# Side-chain substitutions in a nanobody against ribonuclease VapC

The target is ribonuclease VapC from Pseudomonadota.

Target sequence: MIVVDTSVWIFALRDVQRESVAKLHRATAQGKILLGDMVLLEVLRGAHDDRHATFLETHLRKYPIVPMMDDRLAVAAAANYRHLRARGITIRALADLIIATFCIEHGHMLLHDDRDFLPMAEYLGLQLA

Starting nanobody, numbered sequentially along its chain: EVQLVESGGGLVQPGRSLTLSCAASGFTFEFSAMGWYRQAPGKQRELVAAIYDGATLYADSVKGRFTISRDNAKNSIYLQMNSLRPEDTALYYCARISMLDLSEDYAYWGQGTQVTVSS

Structure prediction before any mutation:
């Protein structure tokens, strides 16, 4: 399956023409998309009011929504963070670390439009869509 | 080029109904959020209804009276306006919109169709 990062959802929901958005549309047609609950949180917190949030949520619930965090993932994510730190790399956004670790641990690909994921592809085995 | 052509406006009595239509071209219609805005004389343009892939949103002033729908095969959206009131009098615009922002700053517009509700 393909997990889609918040960066791609933001461009898609703004109807911005980008290669990552084109990949999202192709993967949607193939039924390959997973929406992480942390990604859902990040999109919905940006809504202007409850009516707008409901509009966005109704659309996003057409995709399978999965929880991204539990105690086992927390341990794995912490280990990944230390591995990157040992190489002089600091992940600034905790959400990016969790999203990437979820993809690694469950064997999913990540579709992203955020260069902050590239070290995790290089050093942690994150597969990119 | 993005083109949006509204039709179906007119003069109607209070309590009556109208259906507005908008034909779209120049973009991948099924991937776009679409909506209706209106602008009454001396007022700012306001969102009336929006639709994306079955999800809908309505302004409070029209909820329960207006229904937005879309037909991807015809690249069209519609606005069914029931129980029309004089305060619904406005120039109605079809728009391709940003689902995230719902702002006219990120919208493409048609030229509009006039709806006038008066006795």
């Amino acid at each position: 399956m393909i997990v889609v990062d918040t960066s791609v959802w933001i461009f898609a929901l703004r109807d911005v023409q980008r290669e990552s958005v084109a990949k999202l549309h192709r993967a949607t047609a193939q039924g390959k998309i997973l929406l992480g609950d942390m990604v859902l949180l990040e999109v919905l917190r940006g809504a202007h009011d409850d009516r707008h949030a409901t509009f966005l949520e109704t659309h996003l619930r057409k995709y399978p929504i999965v929880p991204m965090m539990d105690d086992r993932l927390a341990v794995a994510a912490a280990a990944n963070y230390r591995h990157l730190r040992a190489r002089g790399i600091t992940i600034r956004a905790l959400a990016d670390l969790i999203i990437a670790t979820f993809c690694i641990e469950h064997g999913h690909m990540l579709l992203h439009d955020d260069r902050d994921f590239l070290p995790m592809a290089e050093y942690l085995g994150l597969q990119l869509a | 080029e993005v083109q949006l052509v509204e039709s179906g406006g007119g003069l109607v009595q209070p309590g009556r109904s109208l259906t507005l239509s908008c034909a779209a071209s120049g973009f991948t219609f099924e991937f776009s959020a679409m909506g209706w805005y209106r602008q009454a004389p001396g007022k700012q343009r306001e969102l009336v209804a929006a639709i994306y892939d079955g999800a809908t949103l309505y302004a409070d002033s029209v909820k329960g009276r207006f229904t937005i729908s879309r037909d991807n095969a015809k690249n069209s959206i519609y606005l069914q306006m029931n129980s029309l009131r004089p305060e619904d009098t406005a120039l109605y615009y079809c728009a391709r919109i940003s689902m995230l922002d719902l702002s006219e700053d990120y919208a493409y517009w048609g030229q509009g169709t006039q709806v006038t509700v008066s006795s």

All structures and binding changes here are predictions from a computational model, not measurements.

## Design 1: F31S

Predicted affinity for the F31S variant goes down. In the parent sequence, meaning the best design so far, Phe31 of the binder's CDR1 loop rests against target His25. With serine there, the model cannot place the binder with confidence. A small polar side chain probably cannot cover the histidine as a phenyl ring does. Phe31 stays.

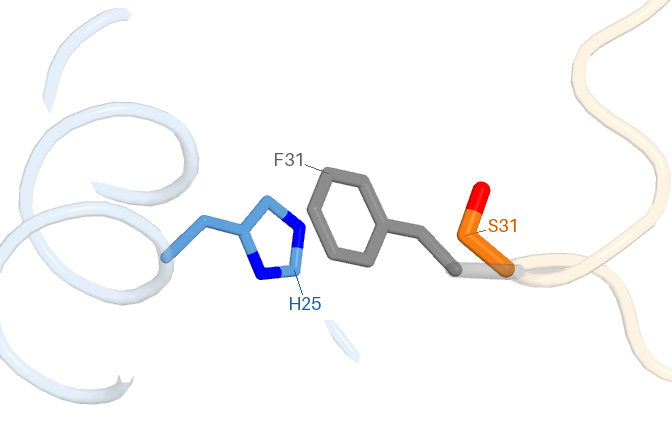
F31S beside target His25, with the old side chain in gray, the new one in orange and the target in blue. Throughout, dashed lines are the polar contacts of just the one model drawn; the discussion ignores those that don't recur across predictions.

## Design 2: A59E

After A59E, the modelled interface is plausibly as stable as before. Binder Ala59, in CDR2, only grazes target Arg51, and glutamate does the same, forming no salt bridge despite its opposite charge. Elsewhere, a backbone hydrogen bond between binder Leu100 and target Leu13 drops out at no evident net cost. The parent sequence keeps Ala59.

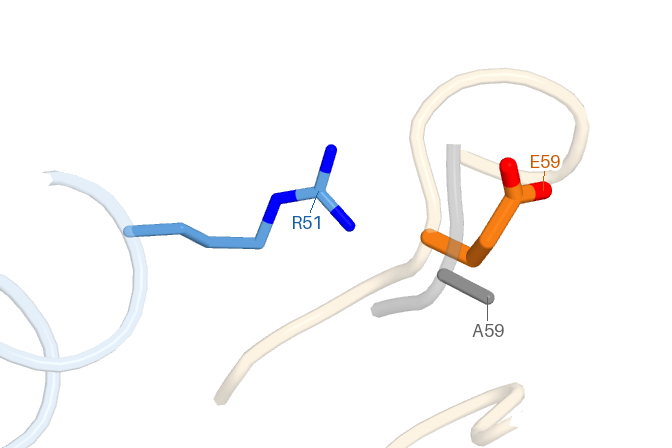
A59E shown with target Arg51.

## Design 3: D101Y

D101Y is predicted to make a poorer binder than the parent sequence. Binder Asp101, in CDR3, forms a salt bridge with target Arg14 and a backbone hydrogen bond with target His48. The tyrosine variant yields no reliable complex. Losing the negative charge is a likely cause, though the added bulk may also matter. Asp101 is retained.

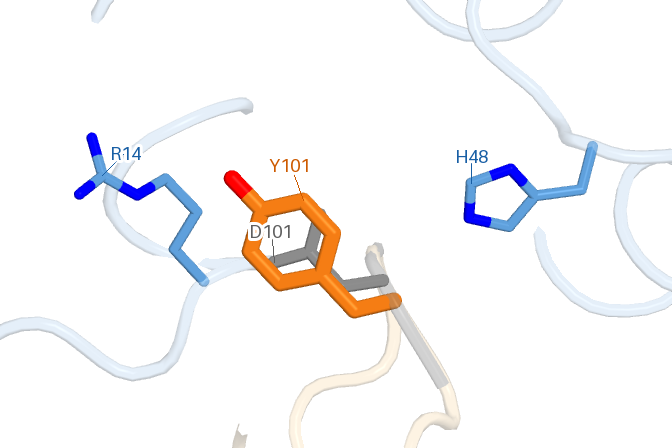
D101Y with target Arg14 and His48.

## Design 4: R96N

In terms of predicted binding, R96N is a step backward. Arg96 in the binder's CDR3 makes a salt bridge with target Asp15, and with asparagine the binder's placement becomes uncertain. Being neutral and much shorter, asparagine presumably offers neither the charge nor the reach that this aspartate calls for. Arg96 remains.

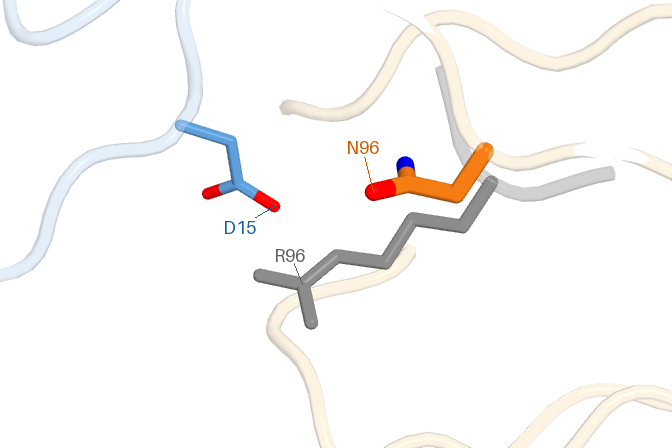
R96N with target Asp15.

## Design 5: F31Y

Predicted affinity for the F31Y variant stays about the same. Tyrosine at binder position 31 lies against target His25 just as phenylalanine does. Set beside the serine result, this suggests that the ring does the useful work and the extra hydroxyl adds little. The parent sequence continues with Phe31.

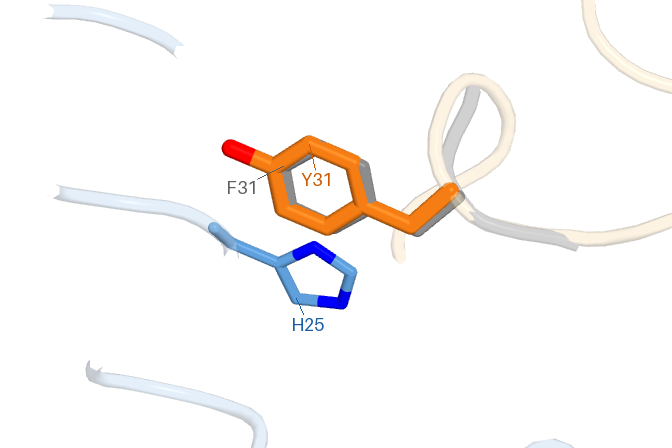
F31Y next to target His25.

## Design 6: A55W

The computed interface after A55W is plausibly less stable. Binder Ala55, in CDR2, nestles against Phe55, Thr58 and His59 on a target helix. With tryptophan, no dependable arrangement of the two proteins emerges. Where a methyl group already reaches the target, there is probably no room for an indole ring. Alanine stays.

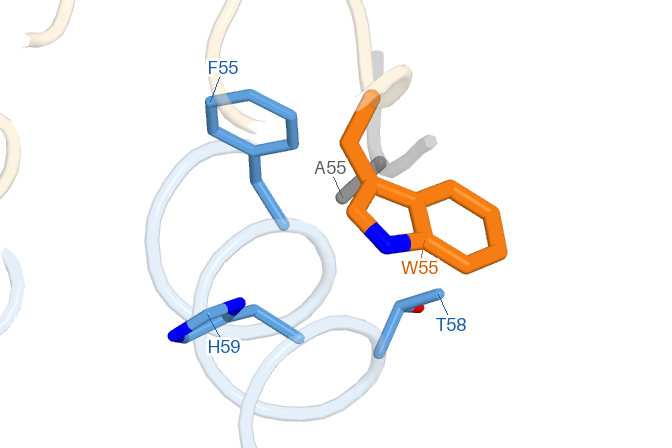
A55W with target Phe55, Thr58 and His59.

## Design 7: L102I

L102I likely gives a poorer binder than the parent sequence, according to the model. Binder Leu102, in CDR3, leans on target His52, whereas the isoleucine variant cannot be positioned reliably. The two side chains have the same size, but isoleucine branches closer to the backbone, which may disturb either the fit or the loop's shape. Leu102 is kept.

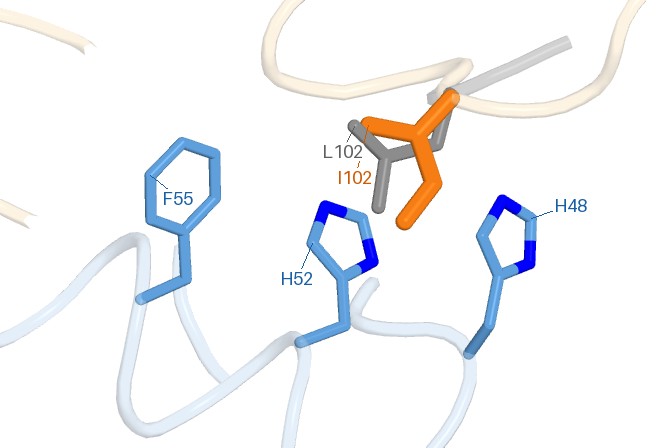
L102I with target His48, His52 and Phe55.

## Design 8: L57Q

For modelled binding, L57Q is a step back from the parent sequence. Binder Leu57, in CDR2, lies against target Arg51 and Phe55, and glutamine leaves the structure of the complex in doubt. A phenyl ring and the hydrocarbon stem of an arginine both offer nonpolar surface, which a polar amide probably suits less well. Leu57 remains.

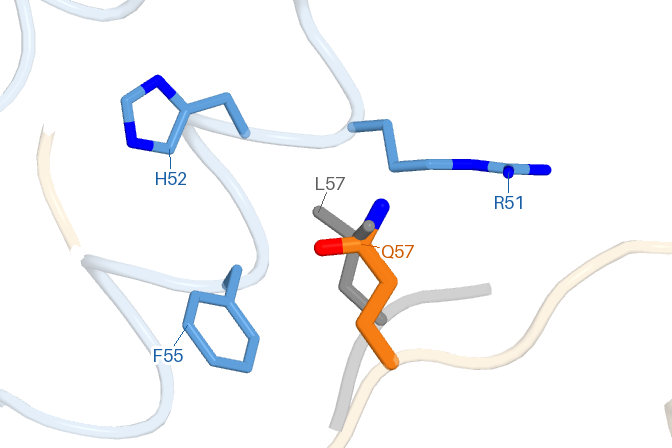
L57Q with target Arg51, His52 and Phe55.

## Design 9: F31L

Predicted affinity falls for the F31L variant. The parent sequence sets binder Phe31 against target His25, but with leucine the model settles on no trustworthy complex. Since tyrosine is tolerated while serine and leucine are not, this site appears to need a flat aromatic face, and hydrophobicity alone seems insufficient. Phe31 stays.

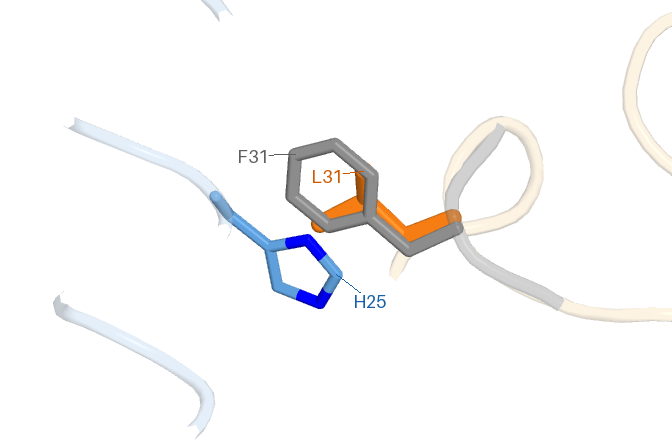
F31L alongside target His25.

## Design 10: G54L

With G54L, the predicted interface is plausibly as stable as before. Binder Gly54, in CDR2, merely brushes target Lys62, and leucine finds no lasting partner on the target. Neighbouring binder Asp53 also loses its close packing against Lys62. Added hydrophobic surface seems to bring little when it meets nothing, and the substitution is not carried forward.

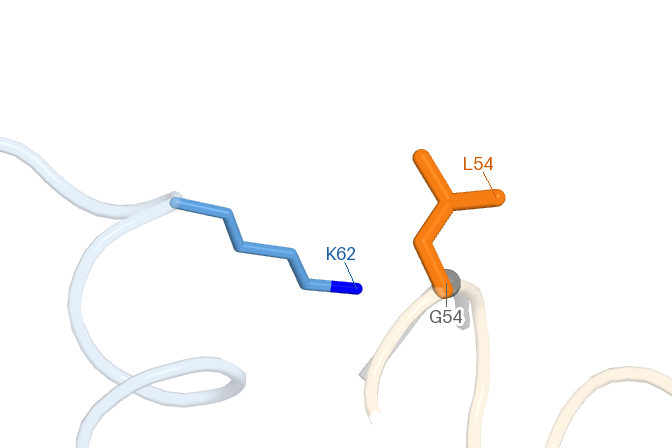
G54L with target Lys62.

## Design 11: L57F

The L57F variant is expected to bind less well than the parent sequence. Binder Leu57 contacts target Arg51 and Phe55, both of which could in principle stack with an aromatic ring, yet phenylalanine gives no convincing bound structure. Taken with the glutamine result, this suggests that leucine's shape matters along with its nonpolar character. Leucine is retained.

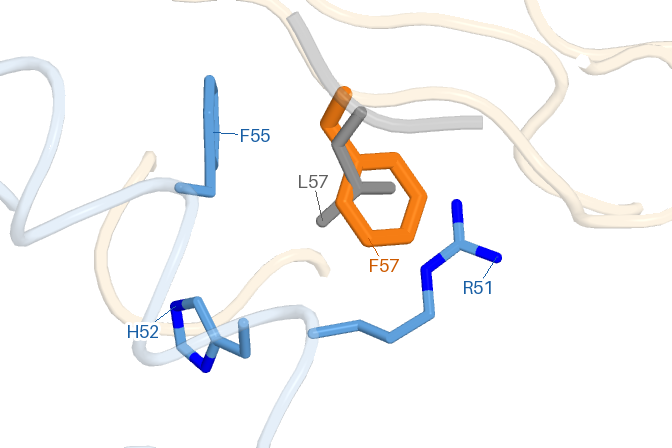
L57F with target Arg51, His52 and Phe55.

## Design 12: L100Y

In terms of predicted binding, L100Y is an improvement over the parent sequence. Binder Leu100, in CDR3, sits against Ile10, Leu13 and Arg14 of a target helix. It also makes a backbone-to-backbone hydrogen bond with target Leu13 and a backbone hydrogen bond with target His52.

Tyrosine keeps all of these interactions, so the contacts alone do not explain the gain. Its larger side chain may fill the same site more completely. L100Y becomes part of the parent sequence.

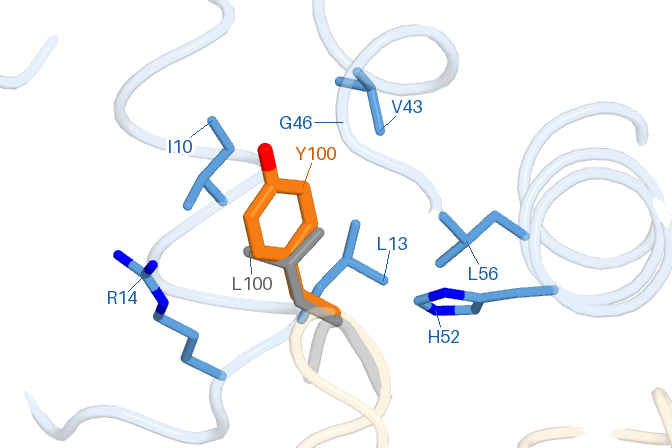
L100Y among target Ile10, Leu13, Arg14, Val43, Gly46, His52 and Leu56.

## Design 13: M99A

Predicted affinity for the M99A variant goes up sharply. Binder Met99, in CDR3, touches target Leu13, Phe55, Leu56 and His59. Alanine gives up that packing but preserves the backbone hydrogen bonds with target Leu13 and His52.

The contacts of CDR2 change too. Binder Tyr52 now reaches target Leu13 and Phe55, while binder Asp53 gains a hydrogen bond to target His59 and loses its backbone hydrogen bond with target Lys62. One reading is that methionine acts as a wedge, and removing it lets CDR2 settle against the target. A side chain can have many contacts and still hinder the overall fit. M99A joins L100Y in the parent sequence.

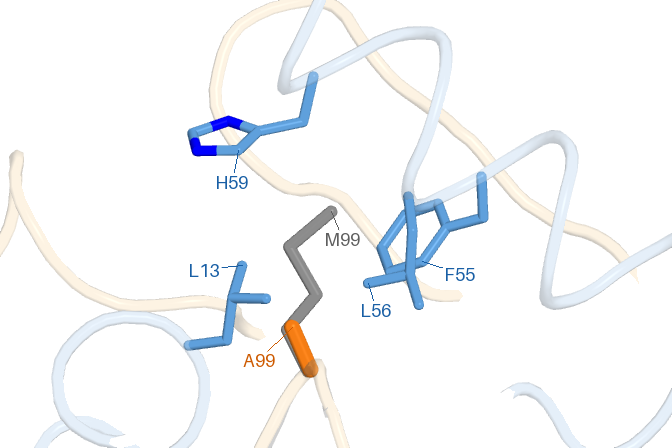
M99A with target Leu13, Phe55, Leu56 and His59.

## Design 14: Y52L

The modelled interface after Y52L is plausibly more stable. In the parent sequence, binder Tyr52 of CDR2 contacts target Leu13, Phe55 and His59. Leucine holds on to Phe55 and His59, and target Leu13 now meets binder Ala99 instead. Binder Asp101 also adds close packing to its salt bridge with target Arg14.

The smaller side chain may preserve the useful nonpolar contact while allowing CDR3 to sit more snugly. Y52L is carried forward, although its benefit is seen only with Ala99 and Tyr100 already in the binder.

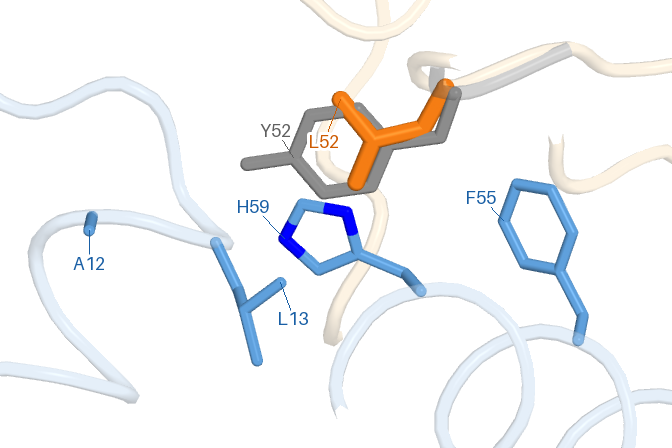
Y52L with target Ala12, Leu13, Phe55 and His59.

## Design 15: S98F

S98F is predicted to give a weaker binder than the parent sequence. Binder Ser98, in CDR3, only skims target Leu13 and Arg14. Phenylalanine presses against target Arg14 and Asp15, and new contacts appear between binder Tyr100 and target Gly46 and between binder Leu102 and target Phe55.

However, the packing gained with Y52L disappears, both that of binder Ala99 with target Leu13 and that of binder Asp101 with target Arg14. The ring may shift the loop, and it is probably a poor match for this charged patch. Ser98 stays.

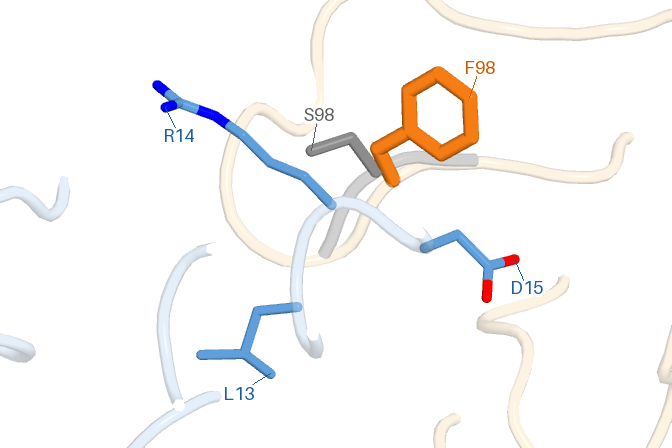
S98F with target Leu13, Arg14 and Asp15.

## Design 16: A50W

In computed binding, A50W is a large step backward from the parent sequence. Binder Ala50, in CDR2, touches target Phe55, as does the tryptophan that replaces it. The differences show up in CDR3, where binder Leu102 gains contact with target His48 and binder Tyr100 loses its backbone hydrogen bond with target His52.

These changes only partly account for so large a drop. The indole plausibly crowds the interface and pushes CDR3 out of position. Ala50 is kept.

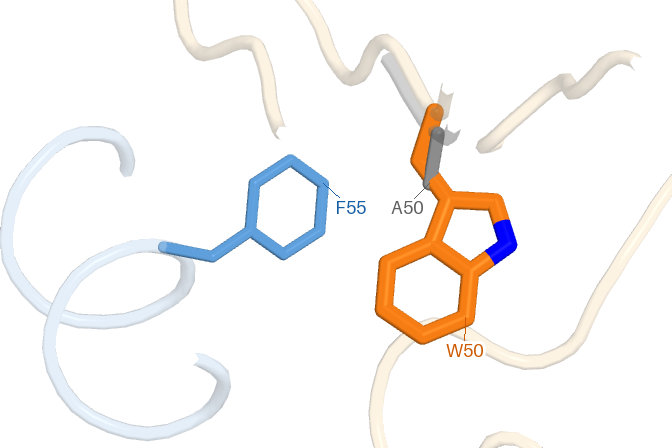
A50W with target Phe55.

## The final design: Y52L/M99A/L100Y

The best design of the series is Design 14, which carries Y52L/M99A/L100Y. It is predicted to bind far better than the starting nanobody, and its interface is modelled with confidence.

Final sequence: EVQLVESGGGLVQPGRSLTLSCAASGFTFEFSAMGWYRQAPGKQRELVAAILDGATLYADSVKGRFTISRDNAKNSIYLQMNSLRPEDTALYYCARISAYDLSEDYAYWGQGTQVTVSS

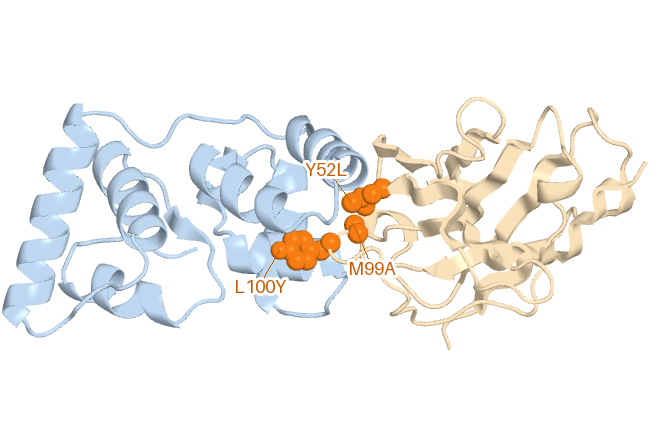
The whole final complex, with the target in pale blue, the binder in pale orange and the Y52L/M99A/L100Y side chains as orange spheres.

## What VapC wants from a binder

The predictions favor a CDR3 held by backbone hydrogen bonds from binder positions 99 and 100 to target Leu13 and His52. These neighbours have opposite size preferences: alanine does far better than methionine at 99, while tyrosine does better than leucine at 100, against target Ile10, Leu13 and Arg14. At binder position 102, leucine is preferred to isoleucine beside target His52.

Along the target helix bearing Phe55 and His59, the predictions favor compact nonpolar side chains, with alanine at binder positions 50 and 55 and leucine at 52 and 57. Target His25 is best met by an aromatic ring at binder position 31, either phenylalanine or tyrosine.

The modelled interface also appears to rely on charge pairing, with binder Arg96 facing target Asp15 and binder Asp101 facing target Arg14. Salt bridges from binder Asp53 to target Lys62 and from binder Asp60 to target Arg51 are present as well, though no substitution tests them.

Glutamate at binder position 59 and leucine at 54 bring no predicted gain. The predictions argue against removing the charges at 96 and 101, giving up the ring at 31, making 57 polar or aromatic, and placing bulky rings at the small positions 50, 55 and 98.